The target is bacterial translation initiation factor IF-1.

Target sequence: MSKEDSIEVTGTVVEKFPSGLFSVQLDQERTVLAHLAGKLRRNRIRVLAGDRVTIEMSPYDLTKGRITYRHK

Starting binder, a nanobody (VHH), numbered sequentially along the chain: QVQLVESGGGLVQPGGSLRLSCAASGFTSSNPFDNWVRQPPGKGLEWVSGISGENGKITYADSVEGRFTIIRDNDKKMVYLQMTSLKTEDTAVYYCARYSVISDDSDEYHEGQGTQVTVSS

Predicted complex (target, then binder):
Amino acid sequence: MSKEDSIEVTGTVVEKFPSGLFSVQLDQERTVLAHLAGKLRRNRIRVLAGDRVTIEMSPYDLTKGRITYRHK
Amino acid sequence: QVQLVESGGGLVQPGGSLRLSCAASGFTSSNPFDNWVRQPPGKGLEWVSGISGENGKITYADSVEGRFTIIRDNDKKMVYLQMTSLKTEDTAVYYCARYSVISDDSDEYHEGQGTQVTVSS
């Protein structure tokens, strides 16, 4: 497992699930499930539907990701 | 070594019931977020149900509310999904997933291998 293999993409949050996951639209036809990076949650960064976010994804599994940044 | 292992999937007729189990081992977090997600044939992952690690609130996707029940048994380290009134649309591989935030730089997300549920007459 290597962090150097991660892909970063930008997406728009479609839905926040209270159970810690988010549905994020990446492009016209692709949505993925994502969780918040620990530092965002610990700093109490609110991520809501409609927010633009950066998602870290594995090239080996493009169905899920990790939200690392919320854009203003 | 953390591990989630799903079981209980199978072939059922529409209207039938199944209970999925998720055995969790090796986790040290006291307040995990537990989820069931599913992948229908040829589609992406769809969130089904979850339990908040913050306050224990249980939530369901609209498509399963009233038919599915998520249950967590901390003593047995199990999470269950009780499914009833199954429809052909519920056909999917079901995964349990656990999200934990342990420290400032540490967050963990784990899924099991999945268990196949097929609803067909």

All structures and effects on binding described here are computed predictions, and none comes from a laboratory measurement.

## Trial 1: D107R

D107R is predicted to be a large setback. In the starting binder, Asp107 forms a salt bridge with target Arg66, hydrogen-bonds to target His35 and the Gly38 backbone, and rests against Ala37. With arginine, the binder cannot be placed reliably. A long, positive side chain beside Arg66 probably turns attraction into repulsion. The starting design remains the parent sequence.

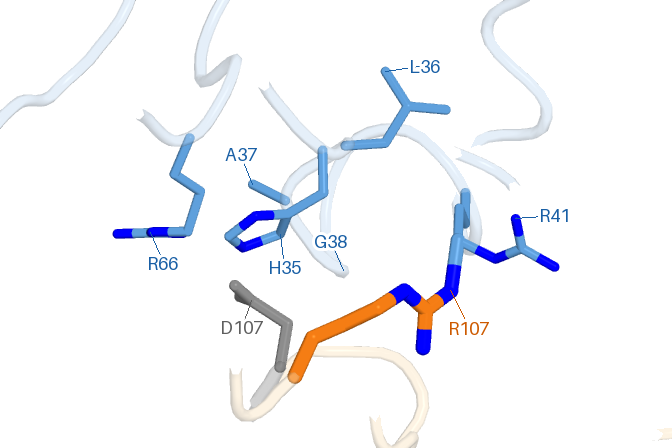
D107R, with the old side chain in gray, the new one in orange, and target residues including His35, Gly38 and Arg66 in blue. In every panel, a dashed line is a polar contact in that particular model; the description keeps to bonds found in a majority of the models.

## Trial 2: Y99F

For the Y99F variant, predicted affinity falls relative to the parent sequence. Binder Tyr99 hydrogen-bonds to target Arg41 and the Leu36 backbone. Phenylalanine touches target His35 and Arg41 but makes neither bond, while binder Asp107 and Tyr109 lose packing against target Gly38 and Leu21, respectively. An aromatic ring here may need its hydroxyl to sit well. The substitution is dropped.

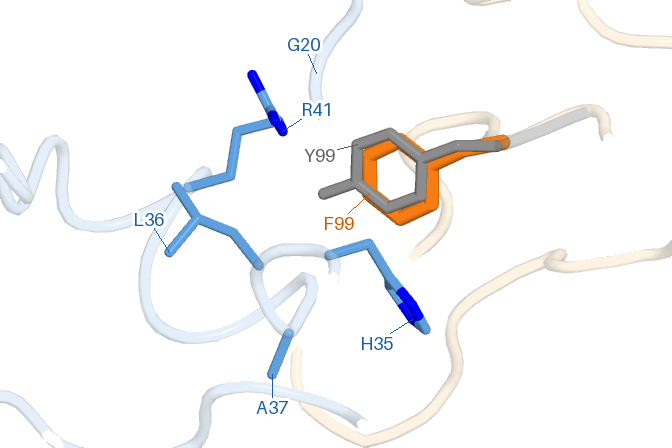
Y99F beside target Gly20, His35, Leu36 and Arg41.

## Trial 3: N35Y

Relative to the parent sequence, N35Y is predicted to disfavor complex formation and is not kept. Binder Asn35 hydrogen-bonds to both the side chain and backbone of target Ser19 and touches Leu21. The variant's binding geometry is uncertain, but a bulky tyrosine is unlikely to reproduce the close polar fit of a short amide.

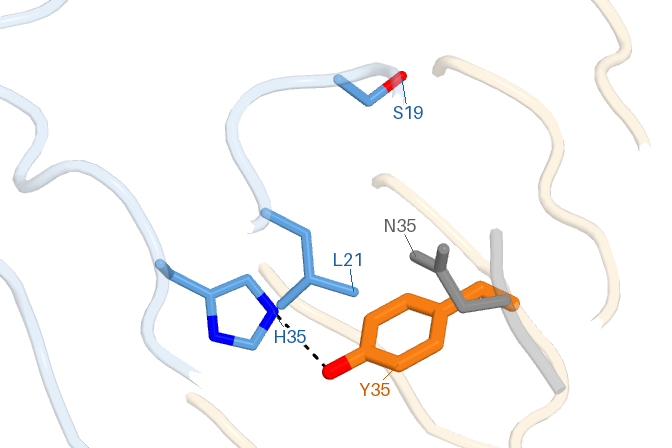
N35Y with target Ser19, Leu21 and His35.

## Trial 4: T59I

T59I is likely a major setback and is discarded. Binder Thr59 lies against target Pro18, and the isoleucine variant yields no dependable model of the complex. Added bulk or the missing hydroxyl could be responsible, although the original contact does not explain so large an effect.

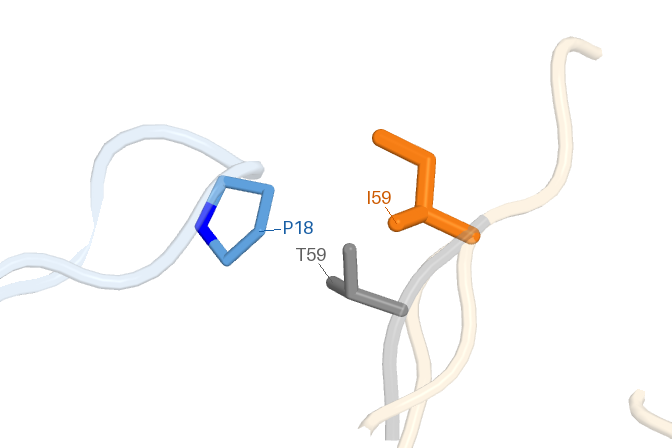
T59I next to target Pro18.

## Trial 5: S52L

With S52L, computed affinity drops, and the parent sequence stands. Binder Ser52 only grazes target Pro18 and Ser19, yet leucine leaves the binder without a well-defined placement. There may be too little room beside this target loop for a larger hydrophobic side chain.

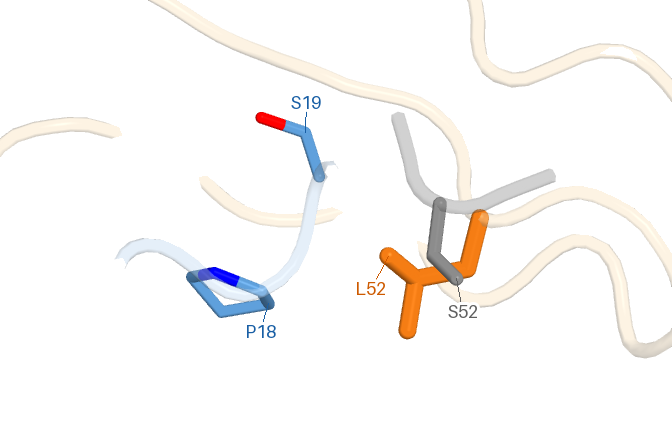
S52L near target Pro18 and Ser19.

## Trial 6: Y109M

Y109M appears in the prediction to disfavor complex formation and is set aside. Binder Tyr109 spans target Leu21, His35 and Lys64, whereas methionine reaches only His35. Binder Glu54 gains packing against target Arg41, but binder Asn35 loses its bond to the target Ser19 backbone, and binder Leu45 and Tyr99 part from target Leu33 and Gly20, respectively. The broad ring may help steady the wider interface.

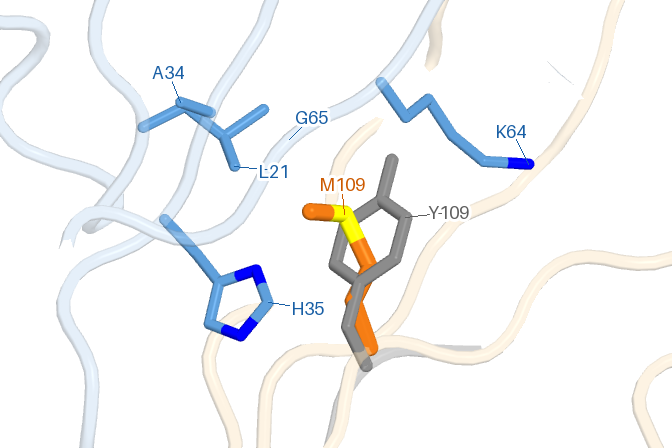
Y109M among target Leu21, His35 and Lys64.

## Trial 7: D107V

D107V is expected to be a severe setback, so aspartate stays. Valine cannot replace the salt bridge from binder Asp107 to target Arg66 or its side-chain hydrogen bonds, and no reliable bound arrangement emerges. Since neutral and positive replacements both fare badly, loss of the carboxylate is a more general explanation than repulsion alone.

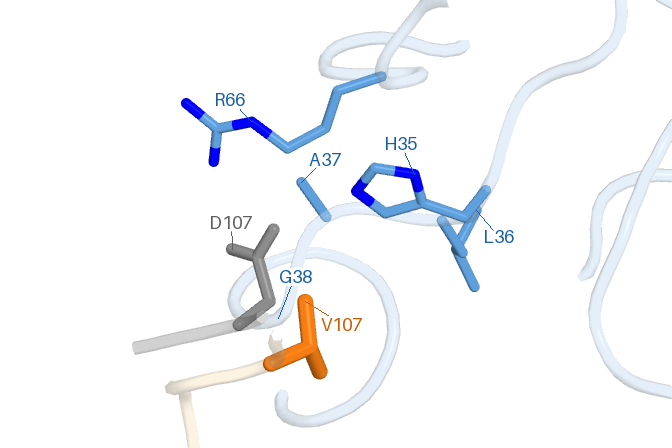
D107V with target His35, Ala37, Gly38 and Arg66.

## Trial 8: V101T

For the V101T variant, predicted affinity rises. Binder Val101 touches target Gly38 and Arg41, and threonine retains only Arg41. Binder Glu108 now meets target His35 and hydrogen-bonds to it, as binder Asp107 gives up its own bond there. Binder Trp47 gains contact with target Leu33, while binder Phe33 and Tyr99 leave target Gly20.

Threonine resembles valine in shape but is more polar, which may suit this charged part of the target. The benefit seems to come from the surrounding rearrangement, since threonine adds no contact itself. V101T enters the parent sequence.

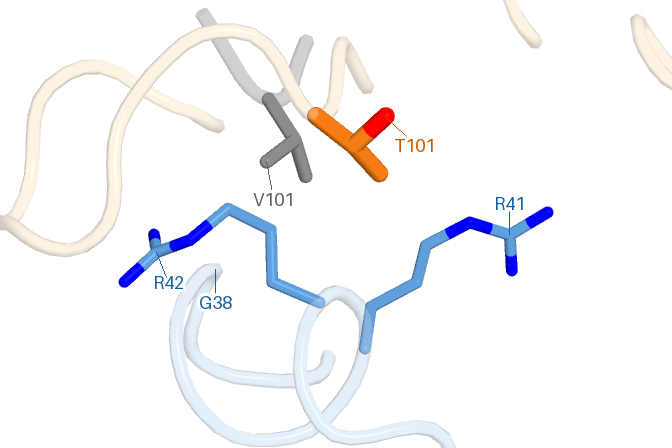
V101T beside target Gly38, Arg41 and Arg42.

## Trial 9: N35Y

Relative to the parent sequence carrying V101T, N35Y is predicted to strongly disfavor complex formation and is rejected. Binder Asn35 still hydrogen-bonds to the side chain and backbone of target Ser19, and tyrosine again leaves the complex unresolved. The apparent need for a compact polar residue persists in this background.

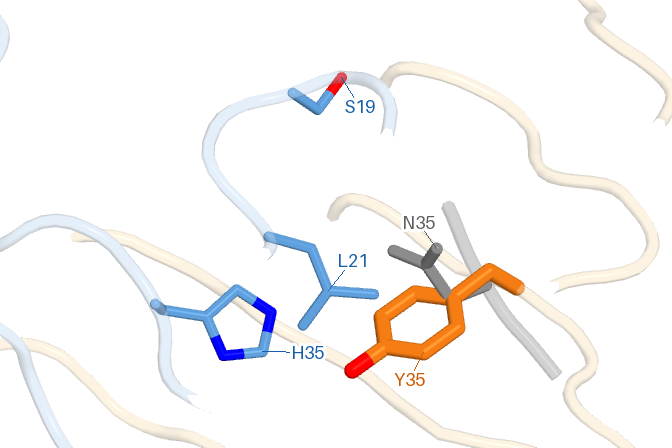
N35Y in the V101T background, with target Ser19, Leu21 and His35.

## Trial 10: G50L

G50L is likely a large setback, and glycine is retained. Binder Gly50 makes marginal contact with target Ser19, and the leucine variant cannot be positioned with confidence. A branched side chain where there was none plausibly crowds the site where binder Asn35 and Trp47 hold that serine.

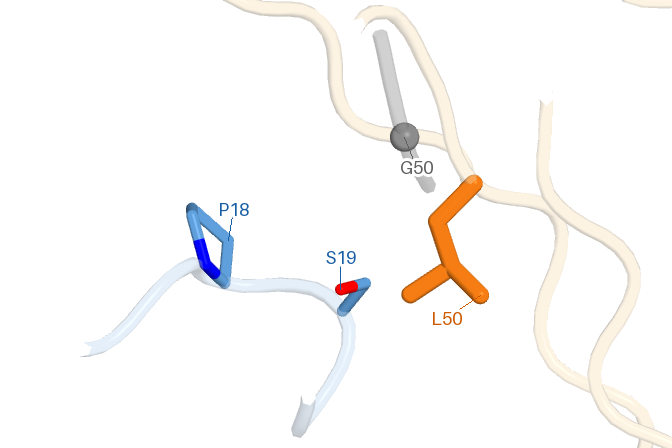
G50L near target Pro18 and Ser19.

## Trial 11: Y99I

With Y99I, modelled affinity rises above that of the parent sequence. Binder Tyr99 contacts target His35, Leu36 and Arg41 and hydrogen-bonds to the Leu36 backbone. Isoleucine keeps His35 and exchanges the rest for target Gly20 and Leu21, while binder Tyr109 picks up contact with target Lys64.

Phenylalanine also lacked the hydrogen bond, but did not reach Leu21. A compact aliphatic group may therefore offer a nonpolar fit that outweighs the lost bond, although the two trials have different parents. Y99I is carried forward with V101T.

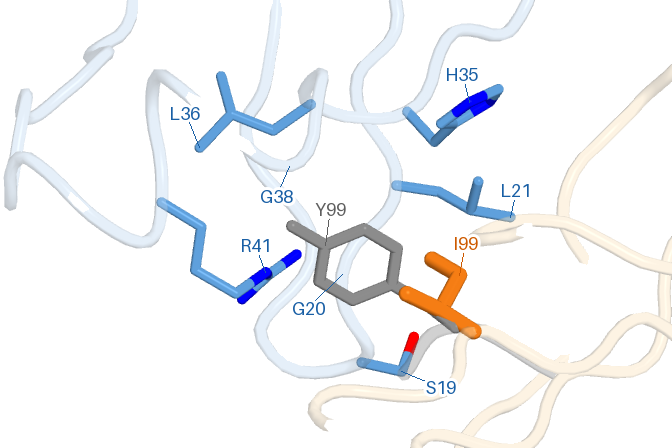
Y99I among target Gly20, Leu21, His35, Leu36 and Arg41.

## Trial 12: E108M

E108M is predicted to leave complex formation essentially unaffected and is not adopted. Binder Glu108 now hydrogen-bonds to target His35, touches Ala37 and forms a salt bridge with Arg66. Methionine merely brushes target Gly38 and Arg41. A new hydrogen bond from binder Ser52 to the target Pro18 backbone may compensate, but the contacts do not fully explain the tolerance.

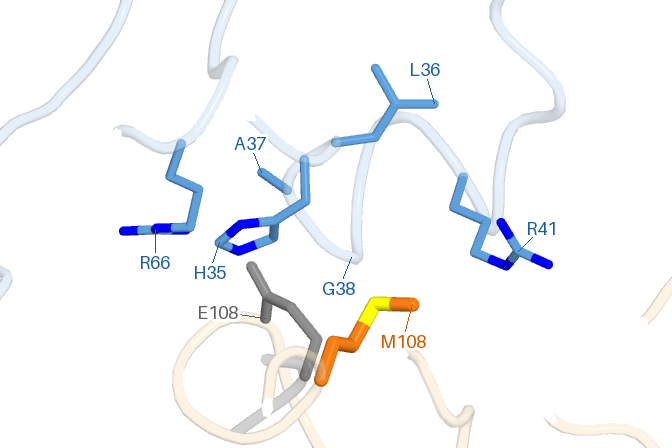
E108M with target His35, Ala37, Gly38, Arg41 and Arg66.

## Trial 13: F33W

F33W is computed to be a major setback and is dropped. Binder Phe33 sits against target Ser19, and tryptophan extends to Pro18 as well. However, binder Asn35 loses its bond to the Ser19 backbone, and binder Trp47 and Ile99 separate from target Leu33 and Gly20, respectively. The larger ring seems to gain its contact by unsettling its neighbors.

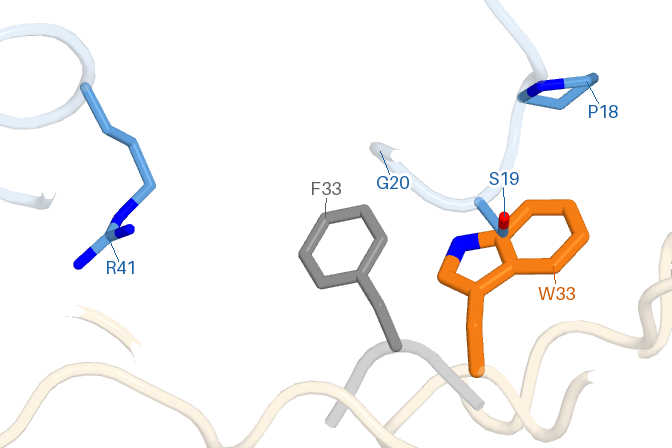
F33W beside target Pro18, Ser19 and Gly20.

## Trial 14: D105Q

For the D105Q variant, predicted affinity stays about level, and the parent sequence is unchanged. Binder Asp105 touches target Lys39, forms a salt bridge with Arg42 and bonds through its own backbone to Arg66. Glutamine has no persistent contact, and binder Glu108 loses both target Ala37 and its salt bridge with Arg66. These charge pairs may contribute little net energy, perhaps because water competes for them.

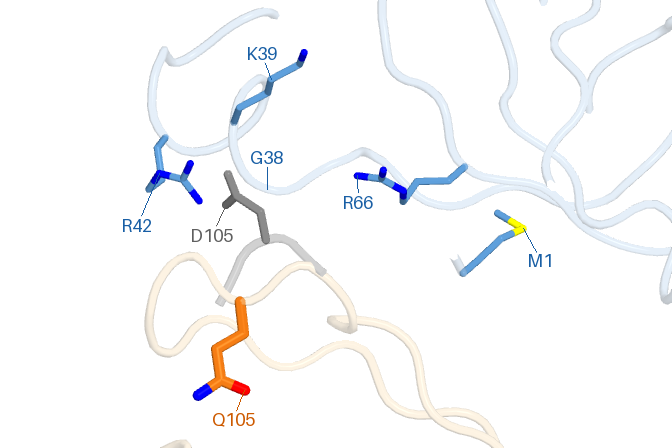
D105Q with target Lys39, Arg42 and Arg66.

## Trial 15: S52M

Relative to the parent sequence, S52M is expected to strongly disfavor complex formation and is discarded. Binder Ser52 lightly touches target Pro18 and Ser19, whereas methionine settles against Pro18. That contact does not account for the loss, but together with S52L the result suggests that this position needs to stay small or polar.

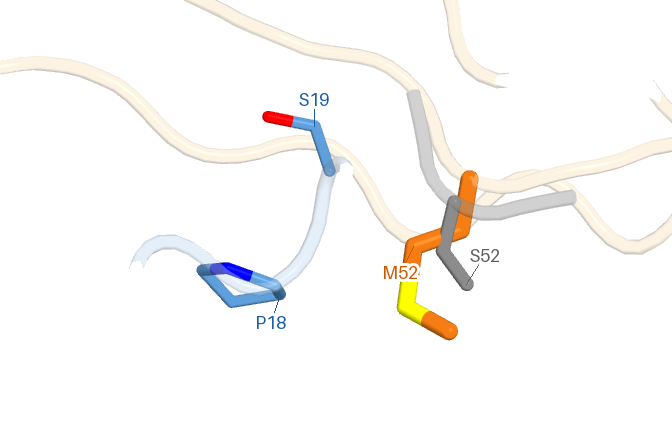
S52M near target Pro18 and Ser19.

## Trial 16: Y109K

Y109K is likely a setback and is not kept. Lysine preserves the contacts of binder Tyr109 with target Leu21 and His35 but loses Lys64. A flexible, positive side chain is probably a poorer neighbor for that target lysine than an aromatic ring.

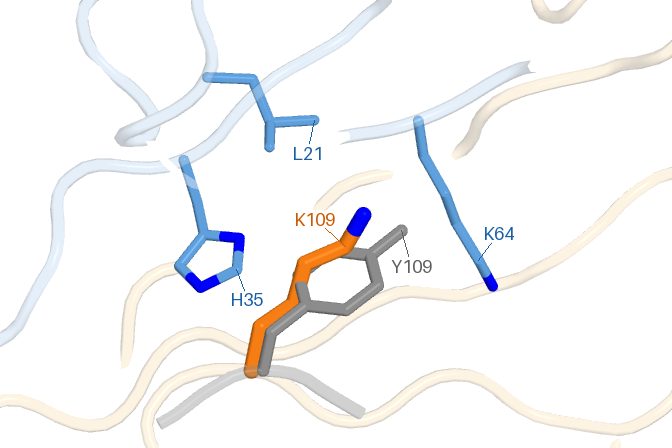
Y109K among target Leu21, His35 and Lys64.

## Trial 17: Y109P

With Y109P, predicted affinity falls sharply, so tyrosine stays. Proline retains target His35 but loses Leu21 and Lys64. Binder Asp107 gains contacts with target His35, Ala37 and Gly38. Meanwhile, binder Ile99 and Glu108 leave target His35 and Ala37, respectively, and binder Asp105 loses its salt bridge with target Arg42. Besides removing the aromatic surface, proline probably reshapes the binder loop by constraining its backbone.

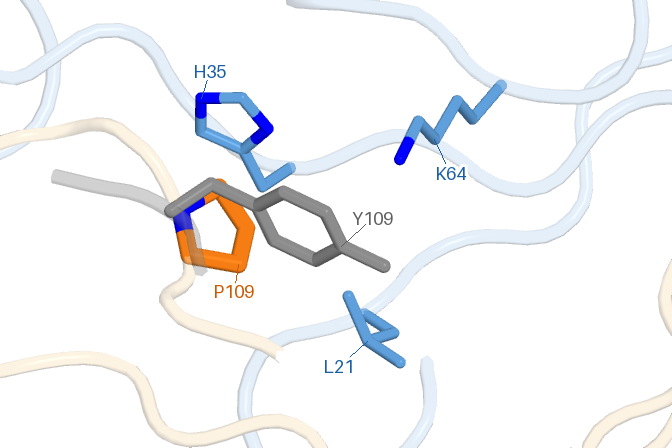
Y109P with target Leu21, His35 and Lys64.

## Final design

The best design is V101T+Y99I. It is predicted to be far better than the starting design, and its interface is modelled with confidence.

Final sequence: QVQLVESGGGLVQPGGSLRLSCAASGFTSSNPFDNWVRQPPGKGLEWVSGISGENGKITYADSVEGRFTIIRDNDKKMVYLQMTSLKTEDTAVYYCARISTISDDSDEYHEGQGTQVTVSS

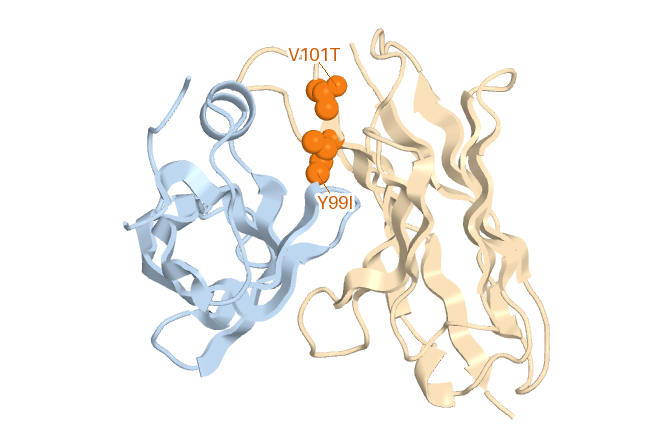
The final complex, with the target in pale blue, the binder in pale orange and the V101T+Y99I side chains as orange spheres.

## What IF-1 wants from a binder

The predictions favor a close polar fit around target Pro18 and Ser19. Binder Asn35 and Trp47 supply the hydrogen bonds, flanked by Phe33, Gly50, Ser52 and Thr59. Every enlargement tried at binder positions 33, 35, 50, 52 and 59 is unfavorable, so light contact here should not be read as spare room.

On the target's strands, the predictions favor nonpolar packing: a branched aliphatic residue at binder position 99 against target Gly20, Leu21 and His35, and tyrosine at binder position 109 across target Leu21, His35 and Lys64. Binder Val37, Leu45 and Trp47 cover target Leu33, and binder Glu111 pairs with target Lys64, although no trial tests these positions.

Toward the basic patch of target Lys39, Arg41, Arg42 and Arg66, the favored binder loop has a small polar threonine at position 101 and several acidic residues. Binder Asp107 appears important in the starting design, while Asp105 and Glu108 make the loop's final salt bridges and can each be replaced with little predicted change. The predictions argue against added bulk near target Ser19 and, on the binder, against phenylalanine at 99, arginine or valine at 107, and methionine, lysine or proline at 109.